# Editing a minibinder against a Bacteroidota pyrophosphokinase

The target is 2-amino-4-hydroxy-6-hydroxymethyldihydropteridine pyrophosphokinase from Bacteroidota.

Target sequence: MIGMYHKVLISLGSNMGNRKENINQAIQSIQLRLGGILAQSPLYQSPSWGYEDNSYFNNILCLSSSMQPLELMEILLQIELIQGRKRKQTEGYLARTIDIDIVLIEGLVIDHPKLKVPHPRMHLRRFVLKPAVDIAPDWIHELKFQSLSELLIQCKDDSKIKQVG

Starting binder sequence: DAEFRRIQSAMQDIMAEAERGPVPKGVLRQARRDIERLMRKIERALAAGGLSGAEEHRLKKQYRALQAMLRQALVLLAQ

In silico complex, binder last:
Amino acid sequence: MIGMYHKVLISLGSNMGNRKENINQAIQSIQLRLGGILAQSPLYQSPSWGYEDNSYFNNILCLSSSMQPLELMEILLQIELIQGRKRKQTEGYLARTIDIDIVLIEGLVIDHPKLKVPHPRMHLRRFVLKPAVDIAPDWIHELKFQSLSELLIQCKDDSKIKQVG
Amino acid sequence: DAEFRRIQSAMQDIMAEAERGPVPKGVLRQARRDIERLMRKIERALAAGGLSGAEEHRLKKQYRALQAMLRQALVLLAQ
Repeated sequence: MIGMYHKVLISLGSNMGNRKENINQAIQSIQLRLGGILAQSPLYQSPSWGYEDNSYFNNILCLSSSMQPLELMEILLQIELIQGRKRKQTEGYLARTIDIDIVLIEGLVIDHPKLKVPHPRMHLRRFVLKPAVDIAPDWIHELKFQSLSELLIQCKDDSKIKQVG
Repeated sequence: DAEFRRIQSAMQDIMAEAERGPVPKGVLRQARRDIERLMRKIERALAAGGLSGAEEHRLKKQYRALQAMLRQALVLLAQ
């Protein structure tokens, strides 16, 4: 119990400013505040919605952490805040400097108003599944009982994402 | 392999049913027994050796999925 470590998958996304640098800064902050980075995926670019030219860059980190899930979530929210989370309204859509989300925690299901694990929409999002498969293809989704590779194969999101880093 | 897919499908159906209301304990206990039985078969196959790398990888992946199924079955049984 005490000192038990879990693997955690975390999604990073940015759609404003220098998107690569925003993600790199978030990774550095995560390493400083949390440590335990086991792997990071390639960086991917998703198509922007509508006429807006604010496409997202996304990747996935795998961490080892002994922190309680809600405590982990709060630290990640602080990192988003400190990095200057900015909102920019364009065509009814808010742009952000950095988005950080917990996607999976190994062996856990959490259904809390502030945190749901597995992330309830991860299996619908190619920009999450593809980079997650790059670093953790055999990880089992706790509620679907399938590997991330299997979820990517059946994913109906056909967005044309491309590797940019 | 057919046994794994049958158990997986049954547990996926159980999880969907559980969102709508309680699942009968008898159904859950049968699923638990089926899961544990297949886990023991896989444990023995892995311990015996003689598997190709691909076969071993496939069985280990199935085993991890069965562990997830067992955890969820036990959560539902405790309710």

All structures and binding effects here come from computation, not measurement.

## A65I+Q67K

In which direction does A65I+Q67K shift predicted affinity from the baseline, the best design so far? Neither; affinity is likely unchanged. In the binder's third helix, Ile65 keeps alanine's contact with target Ile140 and also reaches target Phe145, while position 67 stays off the interface. Binder Lys61 gains a hydrogen bond to target Ser147, but the added contacts bring no clear benefit. The starting design remains the baseline.

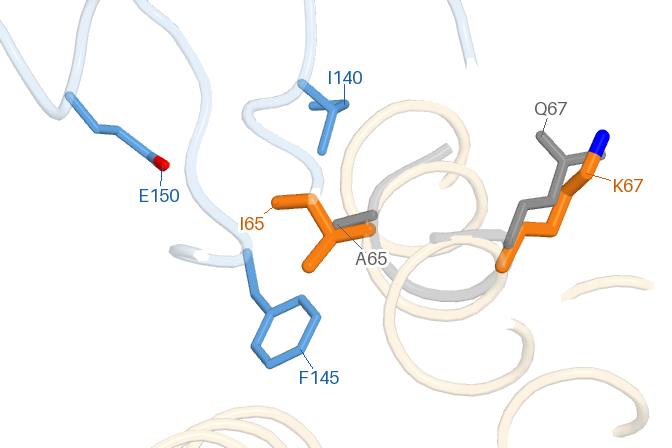
A65I+Q67K near target Ile140, Phe145 and Glu150, with old side chains gray, new ones orange and target residues blue. Throughout, dashed lines are the polar contacts of just the one model drawn; the text counts only contacts that most of the models share.

## Q8R+V23I

What is the verdict on Q8R+V23I? Favorable: predicted binding improves. In the first helix, Gln8 hydrogen-bonds to the backbone of target Phe145. Arg8 instead lies against that residue and forms a salt bridge with target Glu150, and binder Gln12 also meets Phe145. Loop position 23 makes no lasting target contact either way, so arginine's long, charged side chain is the likelier cause. Both edits enter the baseline.

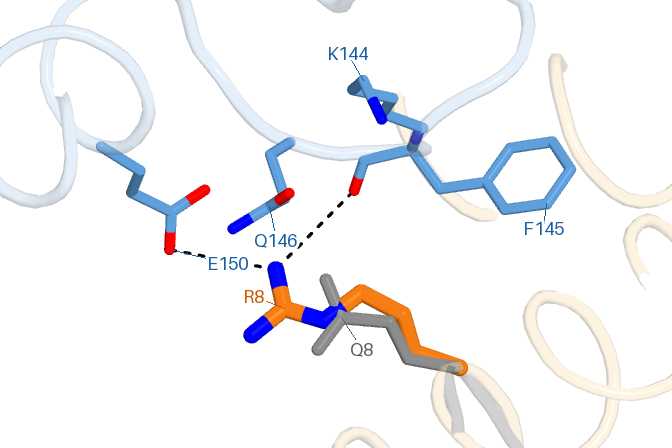
Q8R beside target Lys144, Phe145, Gln146 and Glu150.

## M15F+A65G

Is the M15F+A65G candidate expected to bind less or more avidly than the baseline? Far less avidly. The baseline's Met15, in the first helix, rests against target Phe145, and its Ala65 against target Ile140. The candidate has no reliable bound structure to inspect. A rigid ring may fit worse than flexible methionine, and glycine may loosen the helix while giving up a methyl contact. Neither edit is kept.

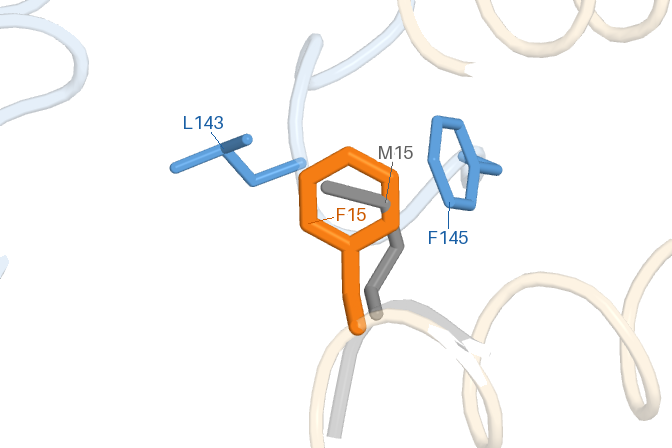
M15F beside target Leu143 and Phe145.

## R8K+A68R

Does R8K+A68R compromise predicted recognition of the target? Yes, severely, and the binder can no longer be placed with confidence. Lysine keeps the charge at position 8 but may not reach target Glu150 as arginine does. Ala68, in the third helix, nestles against target Glu142 and Phe145, where arginine may be too large. Either edit could be responsible, and the baseline stands.

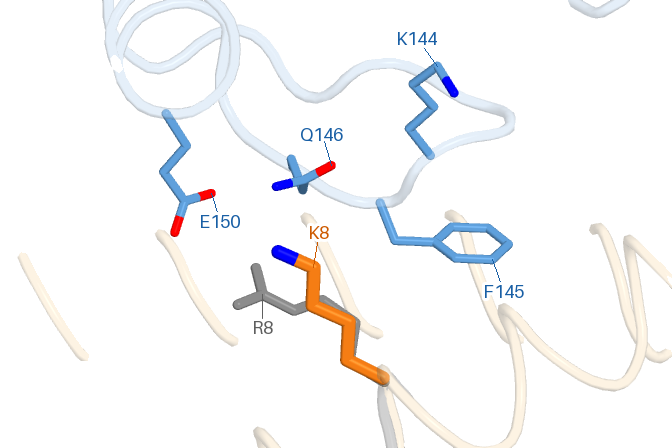
R8K overlaid on the baseline pose, with target Lys144, Phe145, Gln146 and Glu150.

## R8Y+Q12V+A68F

Does R8Y+Q12V+A68F leave modelled binding better or worse than the baseline's? Much worse, with no trustworthy docking. Tyrosine lacks the charge that pairs Arg8 with target Glu150, and valine cannot reproduce the hydrogen bond from Gln12 to the backbone of target Lys144. Phenylalanine may also crowd Ala68's spot beside target Phe145. These possible causes cannot be separated, and all three edits are dropped.

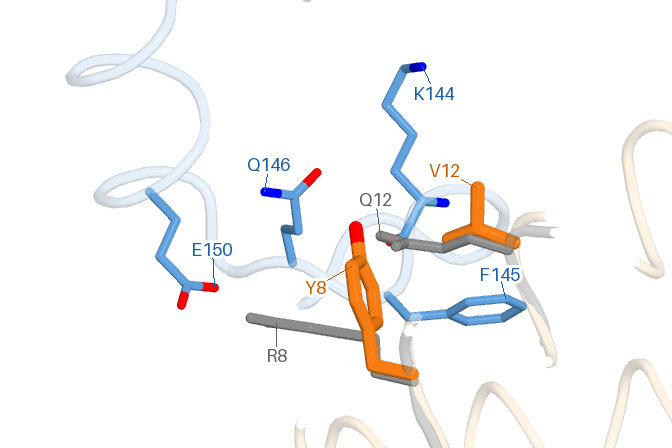
R8Y+Q12V overlaid on the baseline pose, with target Lys144, Phe145, Gln146 and Glu150.

## D13E+R58E+L74N

Is the D13E+R58E+L74N candidate predicted to be the better binder here? Yes, predicted better. Position 13 lies in the first helix and positions 58 and 74 in the third, and none steadily touches the target before or after. Binder Gln12 even loses its contact with target Phe145, so the contacts do not explain the gain. All three edits join the baseline.

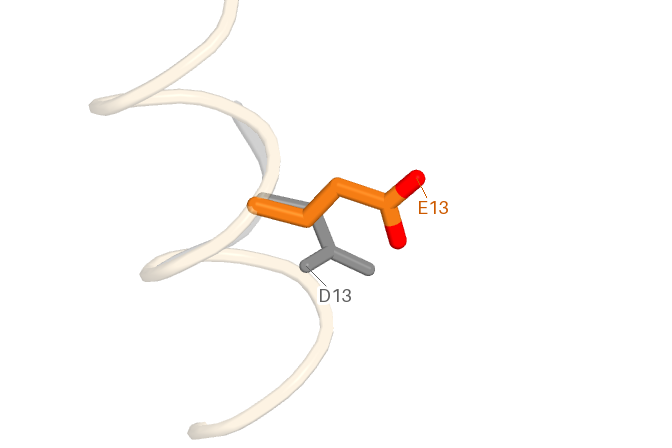
D13E, with no target residue near enough to draw.

## R8W+M11F+R71Q

Which way does R8W+M11F+R71Q move predicted affinity? Sharply downward, leaving the binding mode uncertain. In the current baseline, Arg8 touches target Phe145 and Gln146, hydrogen-bonds to the Phe145 backbone and pairs with target Glu150. Binder Met11 also leans on Phe145, and binder Arg71 pairs with target Glu142. Removing both positive charges while adding bulky rings plausibly undoes this arrangement. The baseline is retained.

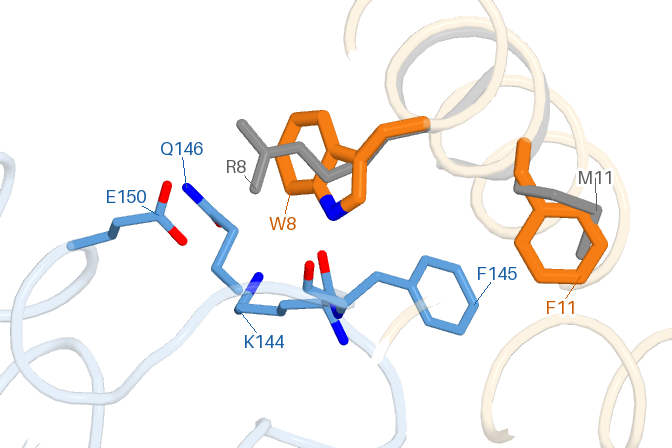
R8W+M11F overlaid on the baseline pose, with target Lys144, Phe145, Gln146 and Glu150.

## R20I

How does R20I fare? It is neutral, with predicted binding about the same. Neither arginine nor isoleucine at this first-helix position engages the target. Binder Gln12 regains its contact with target Phe145, to no evident advantage, and Arg20 stays.

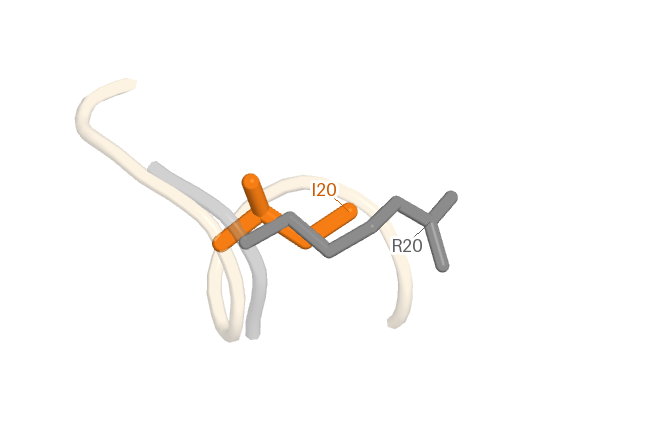
R20I, with no target residue within drawing range.

## Q67K

Should the Q67K candidate bind less or more avidly than the baseline? About equally avidly, by prediction. As when it accompanied A65I, binder Lys67 finds no steady partner on the target, so its added charge apparently has nothing to act on. Gln67 stays.

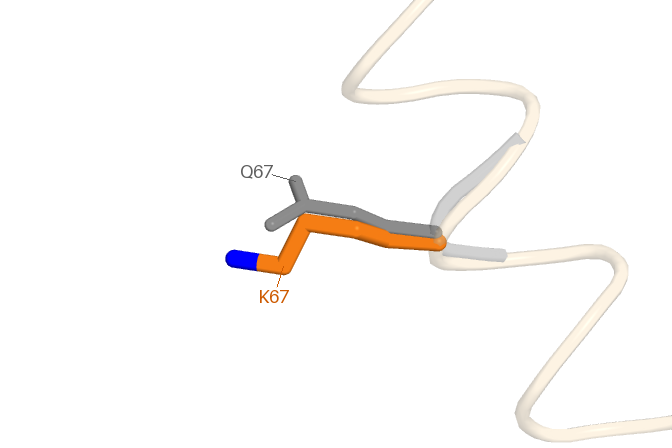
Q67K, with no target residue close enough to show.

## Q12D+M15I+Q72Y

Does Q12D+M15I+Q72Y impair modelled recognition? Yes, greatly. Binder Asp12 loses glutamine's hydrogen bond to the backbone of target Lys144 and only grazes target Phe145. Binder Ile15 adds target Leu143 to its Phe145 contact, but Tyr72, in the third helix, keeps only Leu143 where glutamine touches both.

Binder Arg8 also loses its salt bridge to target Glu150, which binder Lys61 takes up as it leaves target Asp138. The new contacts apparently cannot replace the old, and the edits are set aside.

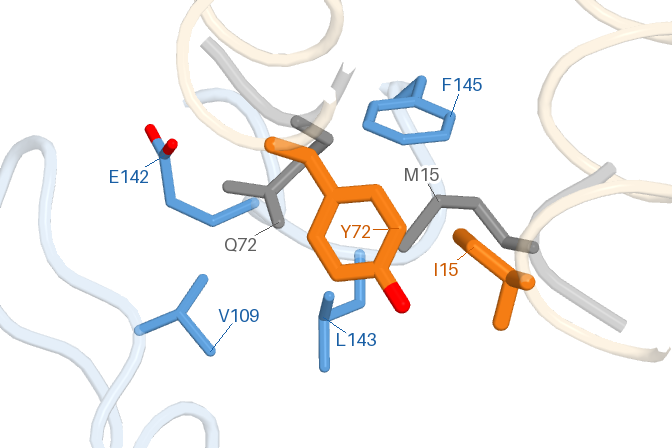
Q72Y+M15I beside target Val109, Glu142, Leu143 and Phe145.

## H57L+K61S+R71E

Is binding expected to be better or worse with H57L+K61S+R71E? Far worse. Along the binder's third helix, Leu57 loses histidine's hydrogen bond to target Asp138, and the short Ser61 loses lysine's contact with the same residue. Glu71 gives up the salt bridge to target Glu142, which it probably repels, and merely brushes target Gly107. Contacts shift elsewhere too, so no single edit can be blamed. The baseline holds.

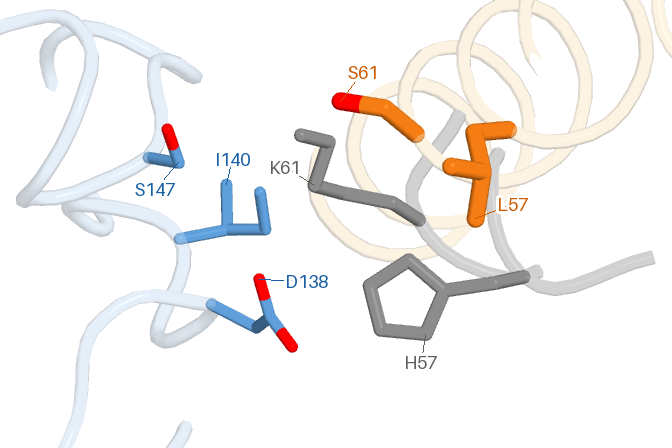
K61S+H57L beside target Asp138, Ile140 and Ser147.

## R8K

Does R8K give the better predicted binder? No, it is predicted worse. Binder Lys8 still touches target Phe145 but loses the backbone hydrogen bond, the contact with target Gln146 and the salt bridge to target Glu150. Binder Lys61 swings from target Asp138 to Glu150 without making up the difference. Charge alone seems insufficient: arginine's longer reach and broad guanidinium group probably matter. Arg8 stays.

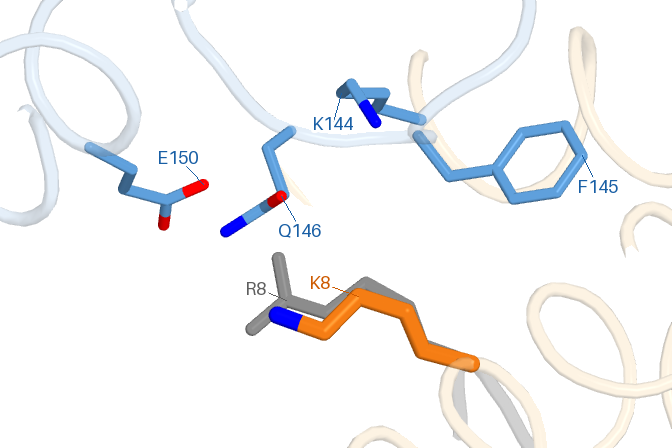
R8K beside target Lys144, Phe145, Gln146 and Glu150.

## I23V

In which direction does I23V shift computed affinity? Neither; it is likely unchanged. This edit restores the binder's original loop residue, and neither side chain holds a target contact. The result supports Q8R as the source of the earlier gain from Q8R+V23I. The baseline keeps Ile23.

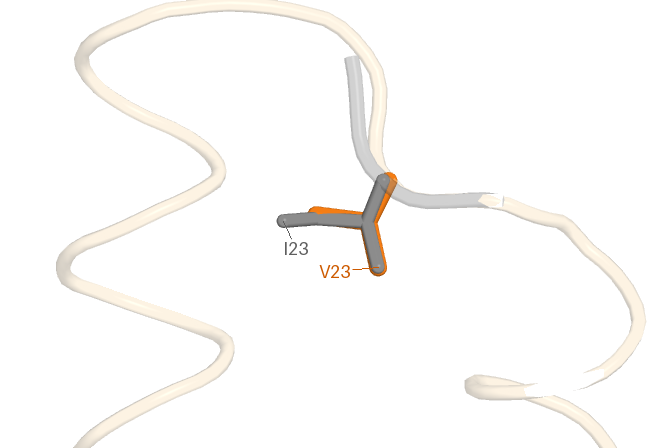
I23V, with no target residue near enough to appear.

## A68P+R71Q

What is the verdict on A68P+R71Q? Strongly unfavorable, with much weaker predicted binding. Binder Pro68 keeps target Phe145 but trades target Glu142 for Ile140. Binder Gln71 exchanges the Glu142 salt bridge for a hydrogen bond to the backbone of target Gly107. Farther along, binder His57 and Lys61 let go of target Asp138. Proline may distort the third helix, though the lost charge could matter too. Both edits are discarded.

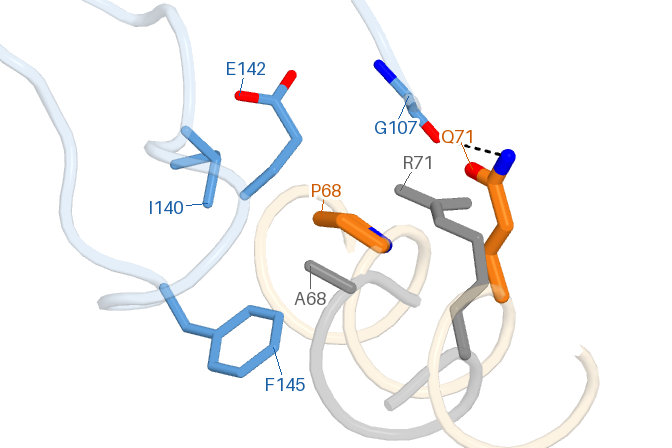
A68P+R71Q beside target Gly107, Ile140, Glu142 and Phe145.

## R8Y

Is the R8Y candidate predicted to bind less or more avidly? Much less avidly. Binder Tyr8 preserves the contacts with target Phe145 and Gln146, but neither the backbone hydrogen bond nor the salt bridge to target Glu150. Binder Lys61 again moves from target Asp138 to Glu150. Together with R8K, this suggests that arginine's polar interactions count for more than surface contact alone. Arg8 is retained.

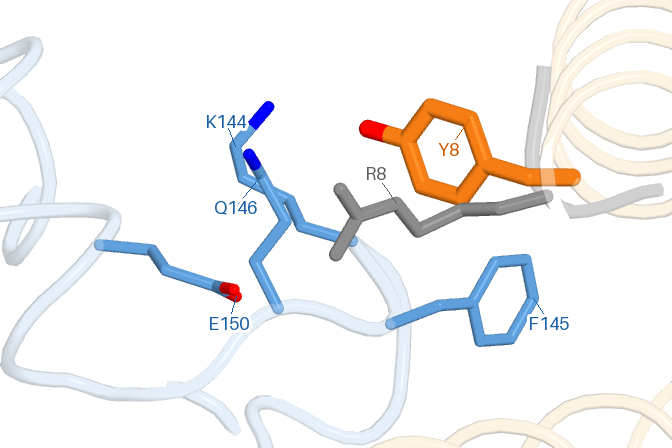
R8Y beside target Lys144, Phe145, Gln146 and Glu150.

## M11H+A68G+R71Q

Does M11H+A68G+R71Q compromise computed recognition? Yes, badly, and no dependable complex emerges. Histidine puts a polar ring where binder Met11 meets target Phe145. Glycine removes the methyl group that binder Ala68 sets against target Glu142 and Phe145, and glutamine cannot keep Arg71's salt bridge to Glu142. Any of these could contribute, and none is carried forward.

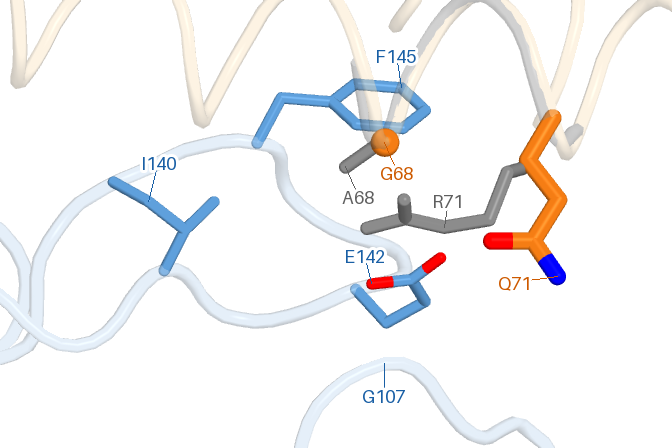
A68G+R71Q overlaid on the baseline pose, with target Gly107, Ile140, Glu142 and Phe145.

## K61L

Does K61L leave predicted binding better or worse than the baseline's? Better. Like lysine, binder Leu61 lies against target Asp138, so this contact evidently needs no positive charge. Binder His57 now presses against Asp138 as well as hydrogen-bonding to it, and binder Gln12 touches target Phe145 again. Leucine, less flexible and well suited to a helix, may steady this part of the interface. The edit is kept.

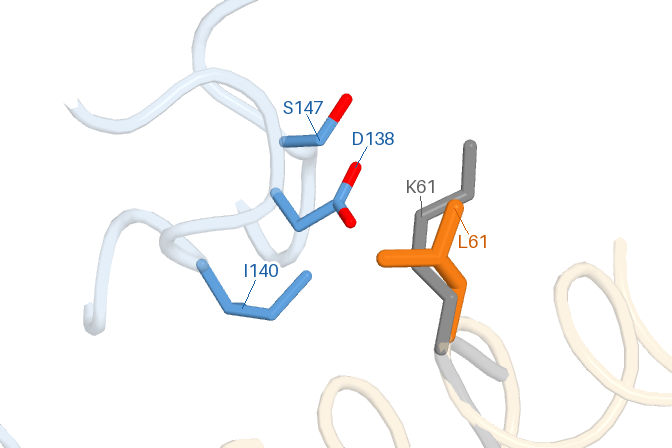
K61L beside target Asp138, Ile140 and Ser147.

## The resulting design

The best design carries Q8R+D13E+V23I+R58E+K61L+L74N. It is predicted to bind far better than the starting design, through a confidently modelled interface.

Final binder sequence: DAEFRRIRSAMQEIMAEAERGPIPKGVLRQARRDIERLMRKIERALAAGGLSGAEEHELKLQYRALQAMLRQANVLLAQ

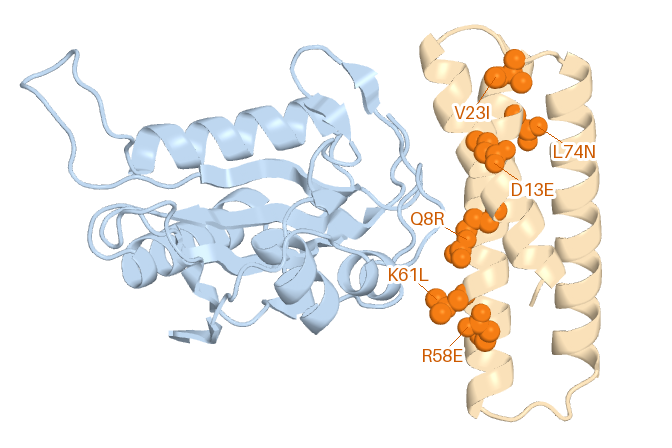
The whole final complex, with the target pale blue, the binder pale orange and side chains that differ from the start as orange spheres.

## What this target wants from a binder

The predictions favor a binder that surrounds target Phe145, an aromatic residue in a loop, with flexible methionines at positions 11, 15 and 69, a small alanine at 68, and glutamines at 12 and 72. Those glutamines also hydrogen-bond to the target's Lys144 backbone and Glu142, respectively. Binder Ala65 covers target Ile140, where isoleucine shows no clear advantage.

The acidic residues around this patch call for well-placed partners. The best-supported choice is binder Arg8, which links the target's Phe145 backbone and Glu150; lysine and tyrosine each weaken predicted binding there. Binder Arg71 pairs with target Glu142, while target Asp138 takes a hydrogen bond from binder His57, a salt bridge from Arg64 and a close contact from Leu61.

The predictions argue against replacing Arg8. They also disfavor removing the charge at 71, crowding Phe145 with new rings, and putting glycine or proline on the third helix's binding face, although those lessons rest on combined edits. Away from the interface, the edits tried singly at 20, 23 and 67 make little predicted difference, while D13E+R58E+L74N helps as a group for reasons the contacts do not reveal.